Mutating a minibinder against an acyl-CoA thioesterase

The target is an acyl-CoA thioesterase from the PVC group: MTTPPAAIYVHRFAFPPTAEDENHHVNNVEYVRKLQEAAIAHTRHNGWSPEELHQHGWTWVVRSHHIEYLQPCRANQDIALLTWVANFKKIRSLRKYQFIRLADRAILANAQTDWIFLDAHRNRPIRIPPQVLAAYVIVTDAHAAHYATQICDT

The starting design is a 70-residue minibinder: MKKTKTVTFKDHNGKERTVEVTVDVDEPDSVYAIPADVWTDEDGNKWEVTVGVVIDEDSNVTLKGIVYKI

The site on the target comprises a strand from Ala86 to Lys89, the loop residues Lys90 and Arg127, a loop stretch holding Val137, Ile138 and Thr140, and a helical surface presenting Ala142, His143, His146 and Gln150. The binder faces it mainly with its third, fourth and fifth strands. All structures and effects on binding here are computed, not measured. Each round mutates the best design so far, called the reference, and is compared with it.

Round 1 tries Y32F+Y68Q. Binder Tyr32 grazes target Ala86, Asn87 and Ile138, while Tyr68 rests against target His143. The predicted binding verdict is unfavorable. No reliable bound structure emerges, so the contacts cannot show which tyrosine is missed.

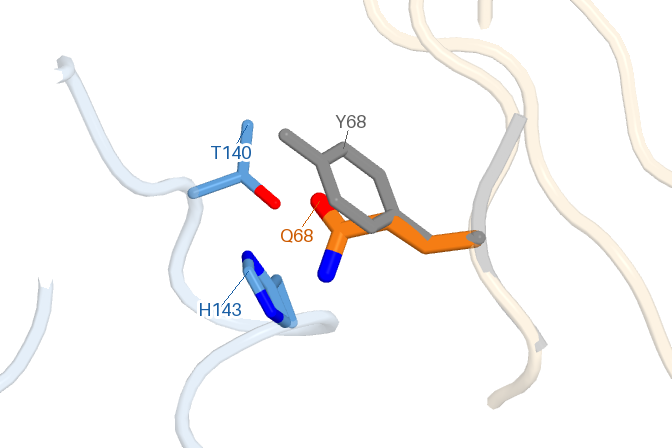
Y68Q, overlaid on the reference pose near target Thr140 and His143, with the old side chain gray, the new one orange and target residues blue. In every panel, a dashed line is a polar contact in that particular model; only those that persist from model to model count as bonds in the text.

Round 2 tries V31L+E48K. Binder Val31 makes a backbone hydrogen bond with target Phe88 and nestles against Phe88, Leu133 and Ile138, while Glu48 hydrogen-bonds to target Thr140. Carrying both mutations, the binder is predicted to bind far worse than the reference. It cannot be placed with confidence, and either leucine's bulk or the charge reversal could be responsible.

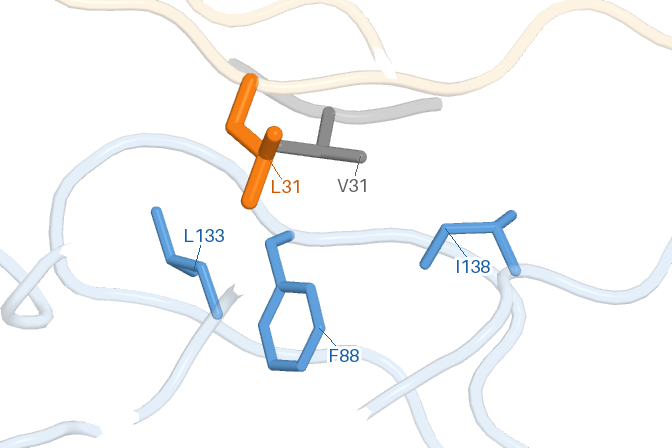
V31L beside target Phe88, Leu133 and Ile138.

Round 3 tries D29W. Binder Asp29, on the third strand, pairs its backbone with target Lys90 and forms a salt bridge with Arg127. Set against the reference, the variant's computed binding is inferior. Its placement is uncertain, but a bulky, neutral ring plausibly suits these two basic residues less than a short acid does.

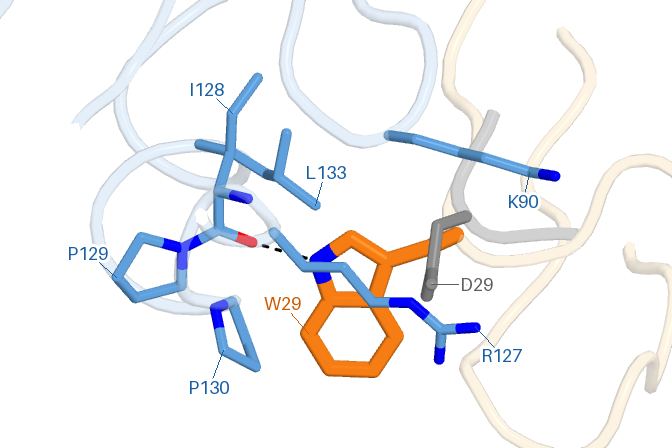
D29W with target Lys90, Arg127 and neighboring residues.

Round 4 tries G52Q on the fourth strand, where binder Gly52 has no consistent contact with the target. The predicted verdict is favorable, and this variant becomes the reference. Gln52 lies against target Val137 and Ile138 and hydrogen-bonds to the Ile138 backbone. It probably spans a gap that glycine leaves empty, with its amide finding a polar partner along an otherwise hydrophobic stretch.

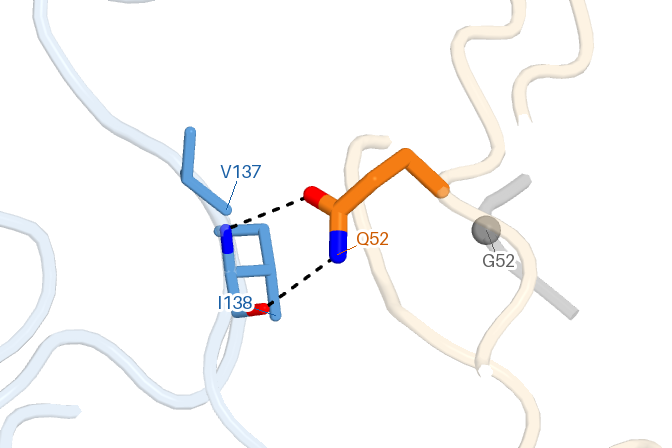
G52Q beside target Val137 and Ile138.

Round 5 tries Q52V+Y68Q. Binder Gln52 holds the contacts just described, and Tyr68 now hydrogen-bonds to target Thr140 and the His143 backbone. With this pair, the binder is expected to bind far worse. There is no dependable pose, though valine's side chain cannot supply the hydrogen bond at 52, and position 68 loses its ring.

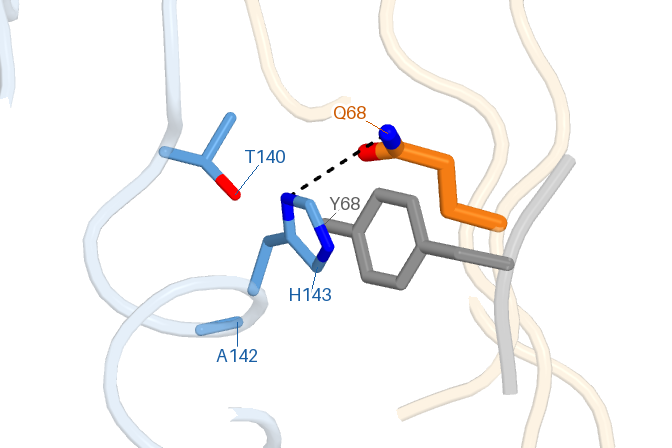
Y68Q near target Thr140, Ala142 and His143.

Round 6 tries Q52W+I70N, changing the binder's glutamine beside target Ile138 and its terminal isoleucine, which leans on target His146. Against the reference, modelled binding is greatly inferior. The complex is unresolved, but tryptophan may crowd the target loop, and asparagine offers the histidine less nonpolar surface.

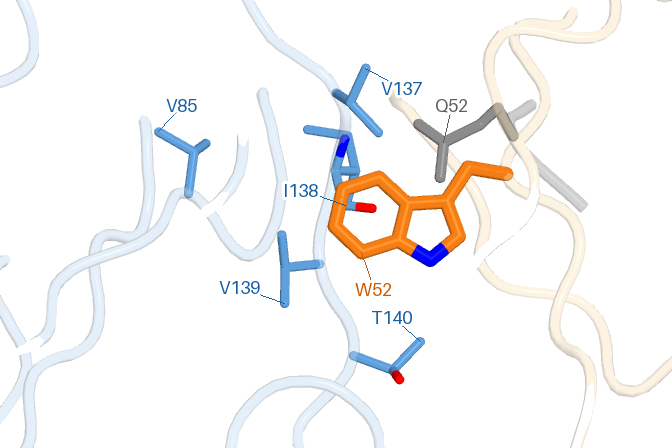
Q52W, overlaid on the reference pose near target Val85 and Val137 to Thr140.

Round 7 tries Q52V+Y68D, again replacing the binder residues that meet target Ile138 and His143. The computed verdict is strongly unfavorable, with no trustworthy pose. Val52 fares poorly with either replacement for Tyr68, but neither pairing separates the two positions' contributions.

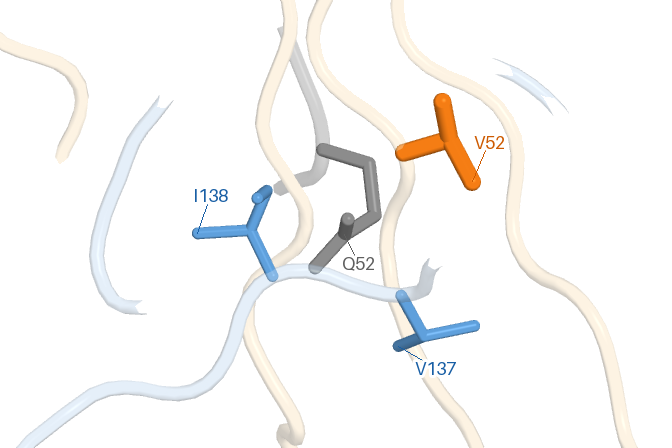
Q52V beside target Val137 and Ile138.

Round 8 tries S30T+T50D. Binder Ser30 only brushes target Phe88 and Lys89, and Thr50 has similarly light contact with target Thr140. Carrying both, the binder is predicted to bind better and becomes the reference. Asp50 sits against Thr140 and hydrogen-bonds to it, while Thr30 still touches lightly. The new bond may help, as may threonine's preference for strands, but neither mutation is tested alone.

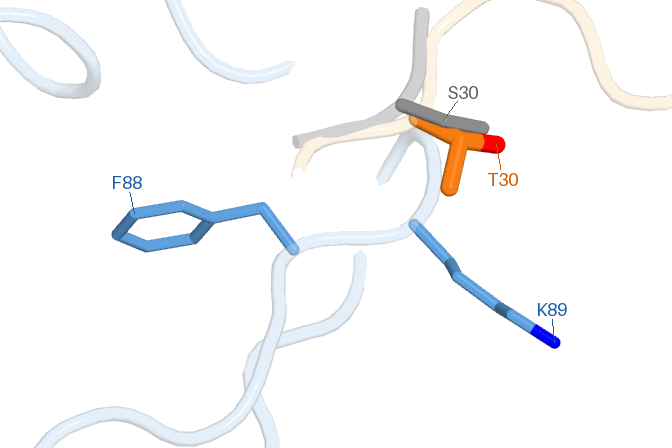
S30T beside target Phe88 and Lys89.

Round 9 tries P28V+D29E. Binder Pro28, in a loop, skims target Lys90, and Asp29 engages Lys90 and Arg127. Compared with the reference, predicted binding is far inferior, and no clear pose emerges. Glutamate keeps the negative charge, so the cost may lie in its extra length or in losing proline's constraint on the loop.

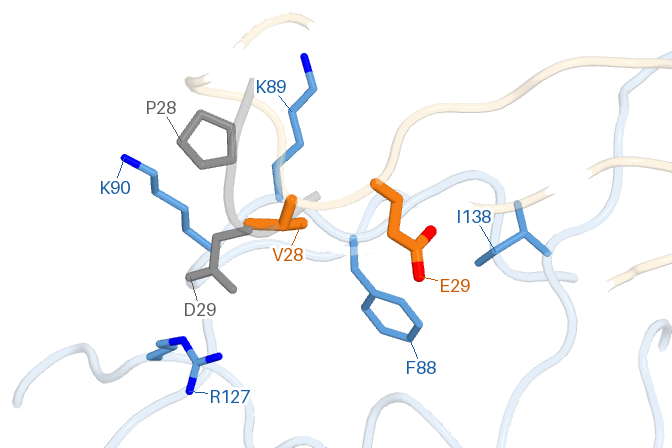
P28V+D29E, overlaid on the reference pose near target Lys89, Lys90 and Arg127.

Round 10 tries A33L+E57M. Binder Ala33 sits against target Ile138, and the loop residue Glu57 makes another salt bridge to target Arg127. The modelled verdict is strongly unfavorable. Without a credible complex, crowding at 33 and loss of charge at 57 both remain possible causes.

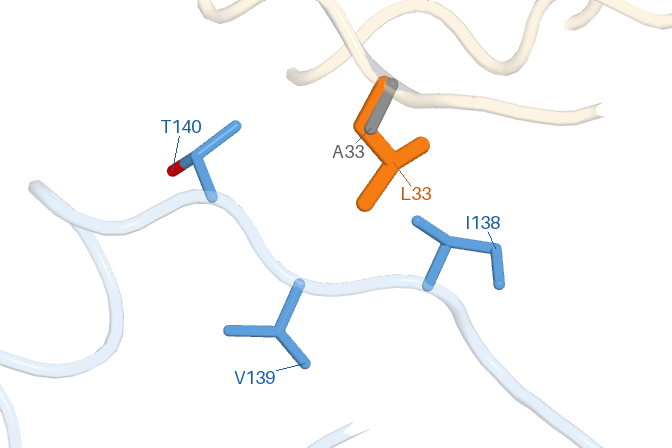
A33L near target Ile138, Val139 and Thr140.

Round 11 tries D29Q+V31F, at the binder positions whose backbones pair with target Lys90 and Phe88. So changed, the binder is expected to bind worse. Both backbone bonds survive and Phe31 keeps valine's neighbors, but Gln29 lacks the salt bridge and binder Ile66 loses contact with target Val137. The larger side chains may nudge the sheet out of position.

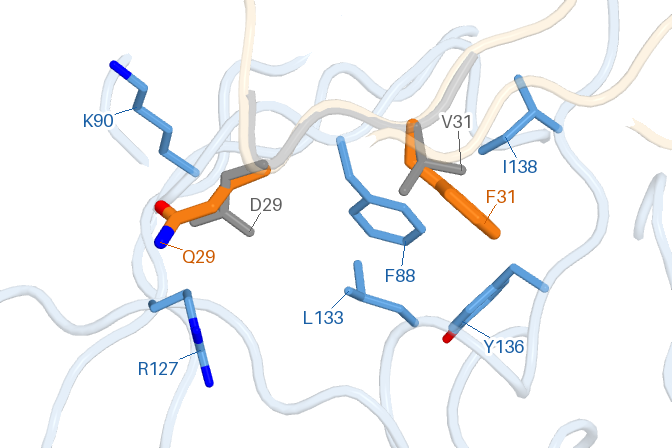
D29Q+V31F with target Phe88, Lys90, Arg127, Leu133 and Ile138.

Round 12 tries V31Y+D50H. Binder Val31 meets the hydrophobic cluster around target Phe88, and Asp50 bonds to target Thr140. Next to the reference, computed binding is much weaker. Tyr31 loses target Ile138, while His50 touches Thr140 and His143 without the hydrogen bond. Rings may be too large for one or both positions.

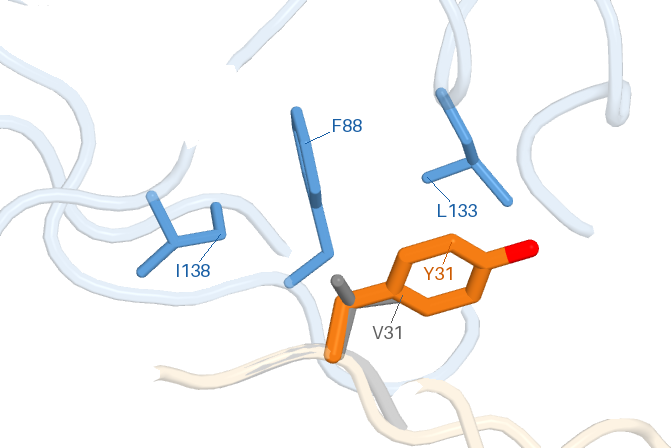
V31Y beside target Phe88, Leu133 and Ile138.

Round 13 tries D29N+E57P, replacing both binder acids that form salt bridges with target Arg127. The predicted verdict is neutral, so the reference stays. Both new residues still touch Arg127, and Asn29 adds a hydrogen bond to the target's Lys90 backbone, which may compensate. The salt bridges appear replaceable, and a short polar side chain at 29 may matter more than charge.

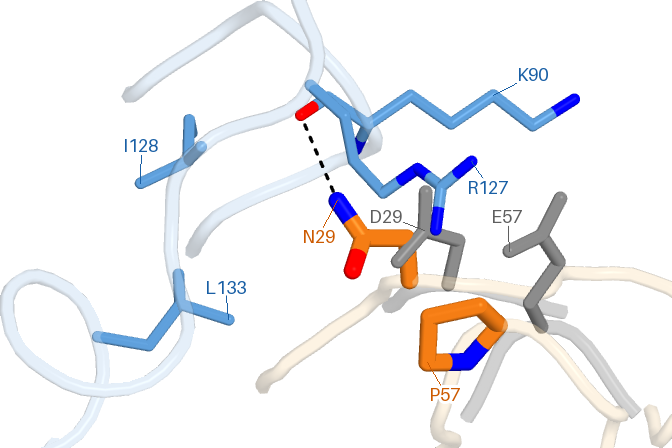
D29N+E57P near target Lys90 and Arg127.

Round 14 tries A33R+P35E on the third strand, where binder Ala33 contacts target Ile138 and Pro35 contacts target Thr140. Carrying these, the binder is predicted to bind far worse. Arg33 bonds to the Ile138 backbone and Glu35 reaches target Ala142, but binder Gln52 loses its own bond to Ile138, and Val31 its packing against Phe88 and Ile138. The new contacts seem to displace more useful ones.

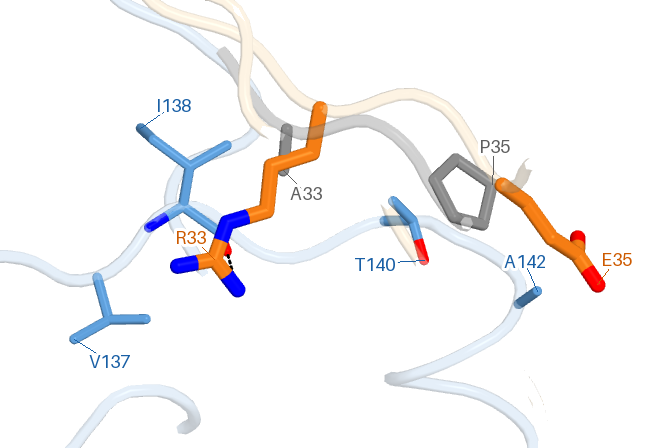
A33R+P35E with target Val137, Ile138, Thr140 and Ala142.

Round 15 tries D50S, at the binder aspartate that hydrogen-bonds to target Thr140. Set against the reference, its modelled binding is about the same, and Asp50 is kept. Ser50 only grazes target Ile138 and Thr140, while binder Tyr68 picks up a bond to Thr140. Either the aspartate's bond contributes little or tyrosine makes up for it.

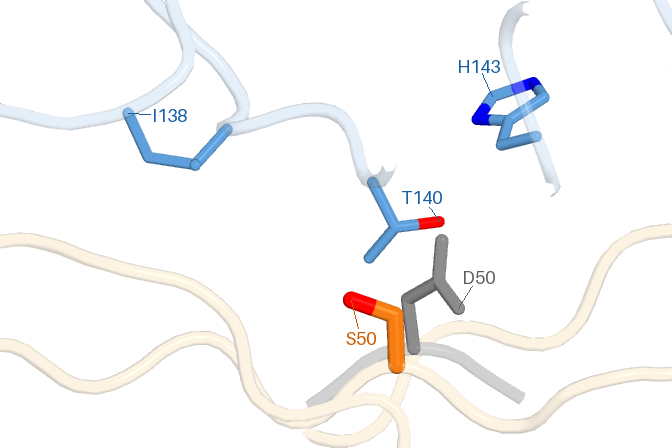
D50S near target Ile138, Thr140 and His143.

Round 16 tries V31S+E48M. Binder Val31 touches target Phe88, Leu133 and Ile138, and Glu48 bonds to target Thr140. The computed verdict is favorable, and both mutations enter the reference. Ser31 retains only Phe88, including the backbone bond, while Met48 settles against target Ala142 and His143. Methionine's flexible, nonpolar chain may suit this helical surface better than an acid, though the pair alone cannot establish that.

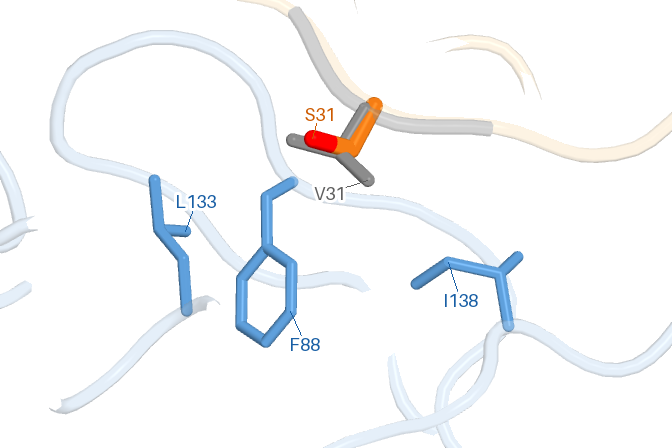
V31S beside target Phe88, Leu133 and Ile138.

Round 17 tries S31V+V38K. Binder Ser31 pairs with target Phe88, and Val38 has no lasting target contact. With these mutations, the binder is expected to bind like the reference, which stays. Val31 regains target Ile138, and Lys38 just reaches target His146. Unless the two effects cancel, serine and valine are interchangeable here, pointing to Met48 as the likelier source of the previous gain.

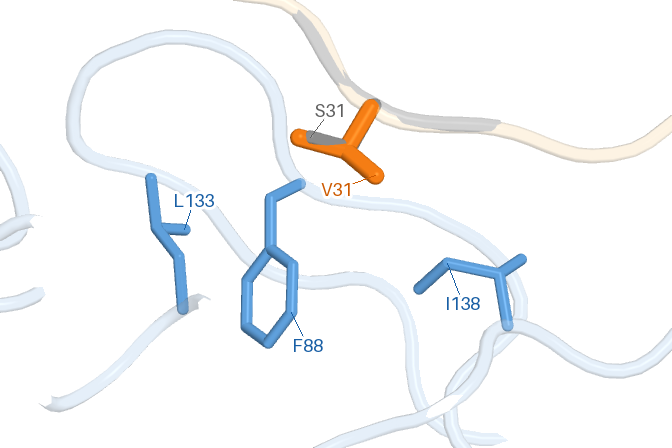
S31V beside target Phe88, Leu133 and Ile138.

Round 18 tries S31E+Y32L. Binder Ser31 lies against target Phe88, and Tyr32 lightly touches target Ala86, Asn87 and Ile138. Against the reference, predicted binding is far inferior. No convincing pose is found, but a charge beside the hydrophobic cluster would probably be costly, and losing the tyrosine may also matter.

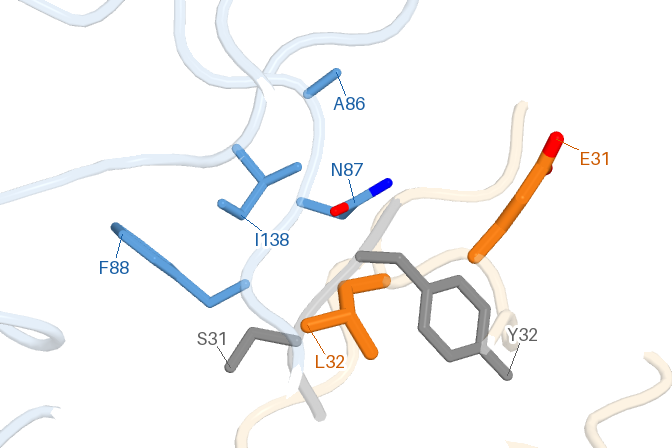
S31E+Y32L, overlaid on the reference pose near target Ala86, Asn87, Phe88 and Ile138.

Round 19 tries D29Y+T30W. Binder Asp29 engages target Lys90 and Arg127, and Thr30 now rests on target Lys89. The modelled verdict is strongly unfavorable. Trp30 still meets Lys89, but Tyr29 loses both the backbone bond and the salt bridge, merely skimming target Phe88 and Lys89. The adjacent rings probably disrupt the pairing between the chains.

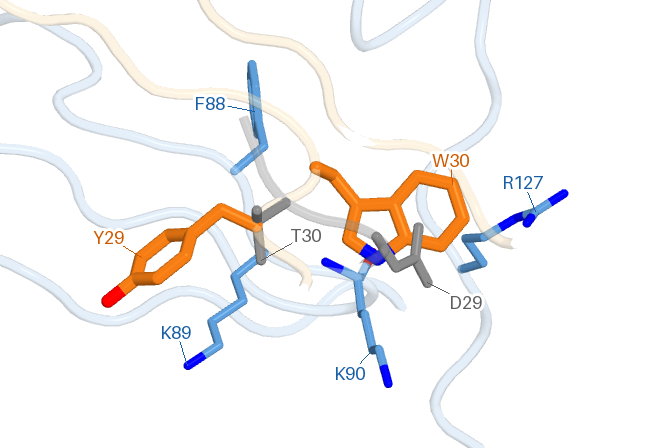
D29Y+T30W near target Phe88, Lys89, Lys90 and Arg127, with the reference binder overlaid on the variant's pose.

The best design overall comes from round 16 and carries S30T+V31S+E48M+T50D+G52Q. It is predicted to bind far better than the start, and its interface is modelled with confidence.

Its sequence is: MKKTKTVTFKDHNGKERTVEVTVDVDEPDTSYAIPADVWTDEDGNKWMVDVQVVIDEDSNVTLKGIVYKI

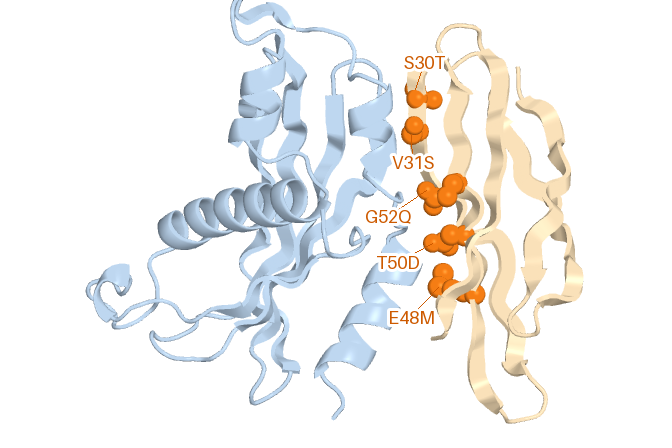
The final complex, with the target pale blue, the binder pale orange and side chains that differ from the start as orange spheres.

The predictions favor a binder whose third strand pairs, backbone to backbone, with target Lys90 and Phe88 through positions 29 and 31. Position 29 suits a short polar residue, aspartate or apparently asparagine, and 31 a small uncharged one, serine or valine. Binder Thr30, Ala33 and Pro35 add compact contacts with target Lys89, Ile138 and Thr140. Acids at 29 and 57 complement target Arg127, though their charges do not appear essential.

On the binder's fourth strand, the clearest predicted preference is glutamine at 52, reaching the target's Ile138 backbone. Methionine at 48 is probably preferred against target Ala142 and His143, and position 50 accepts aspartate or serine. Binder Tyr68 and Ile70 are best retained against target His143 and His146, although neither is tested alone. The predictions argue against longer side chains at 29, bulk or charge at 31 and 33, and valine or tryptophan at 52, bearing in mind that most of this evidence comes from paired mutations.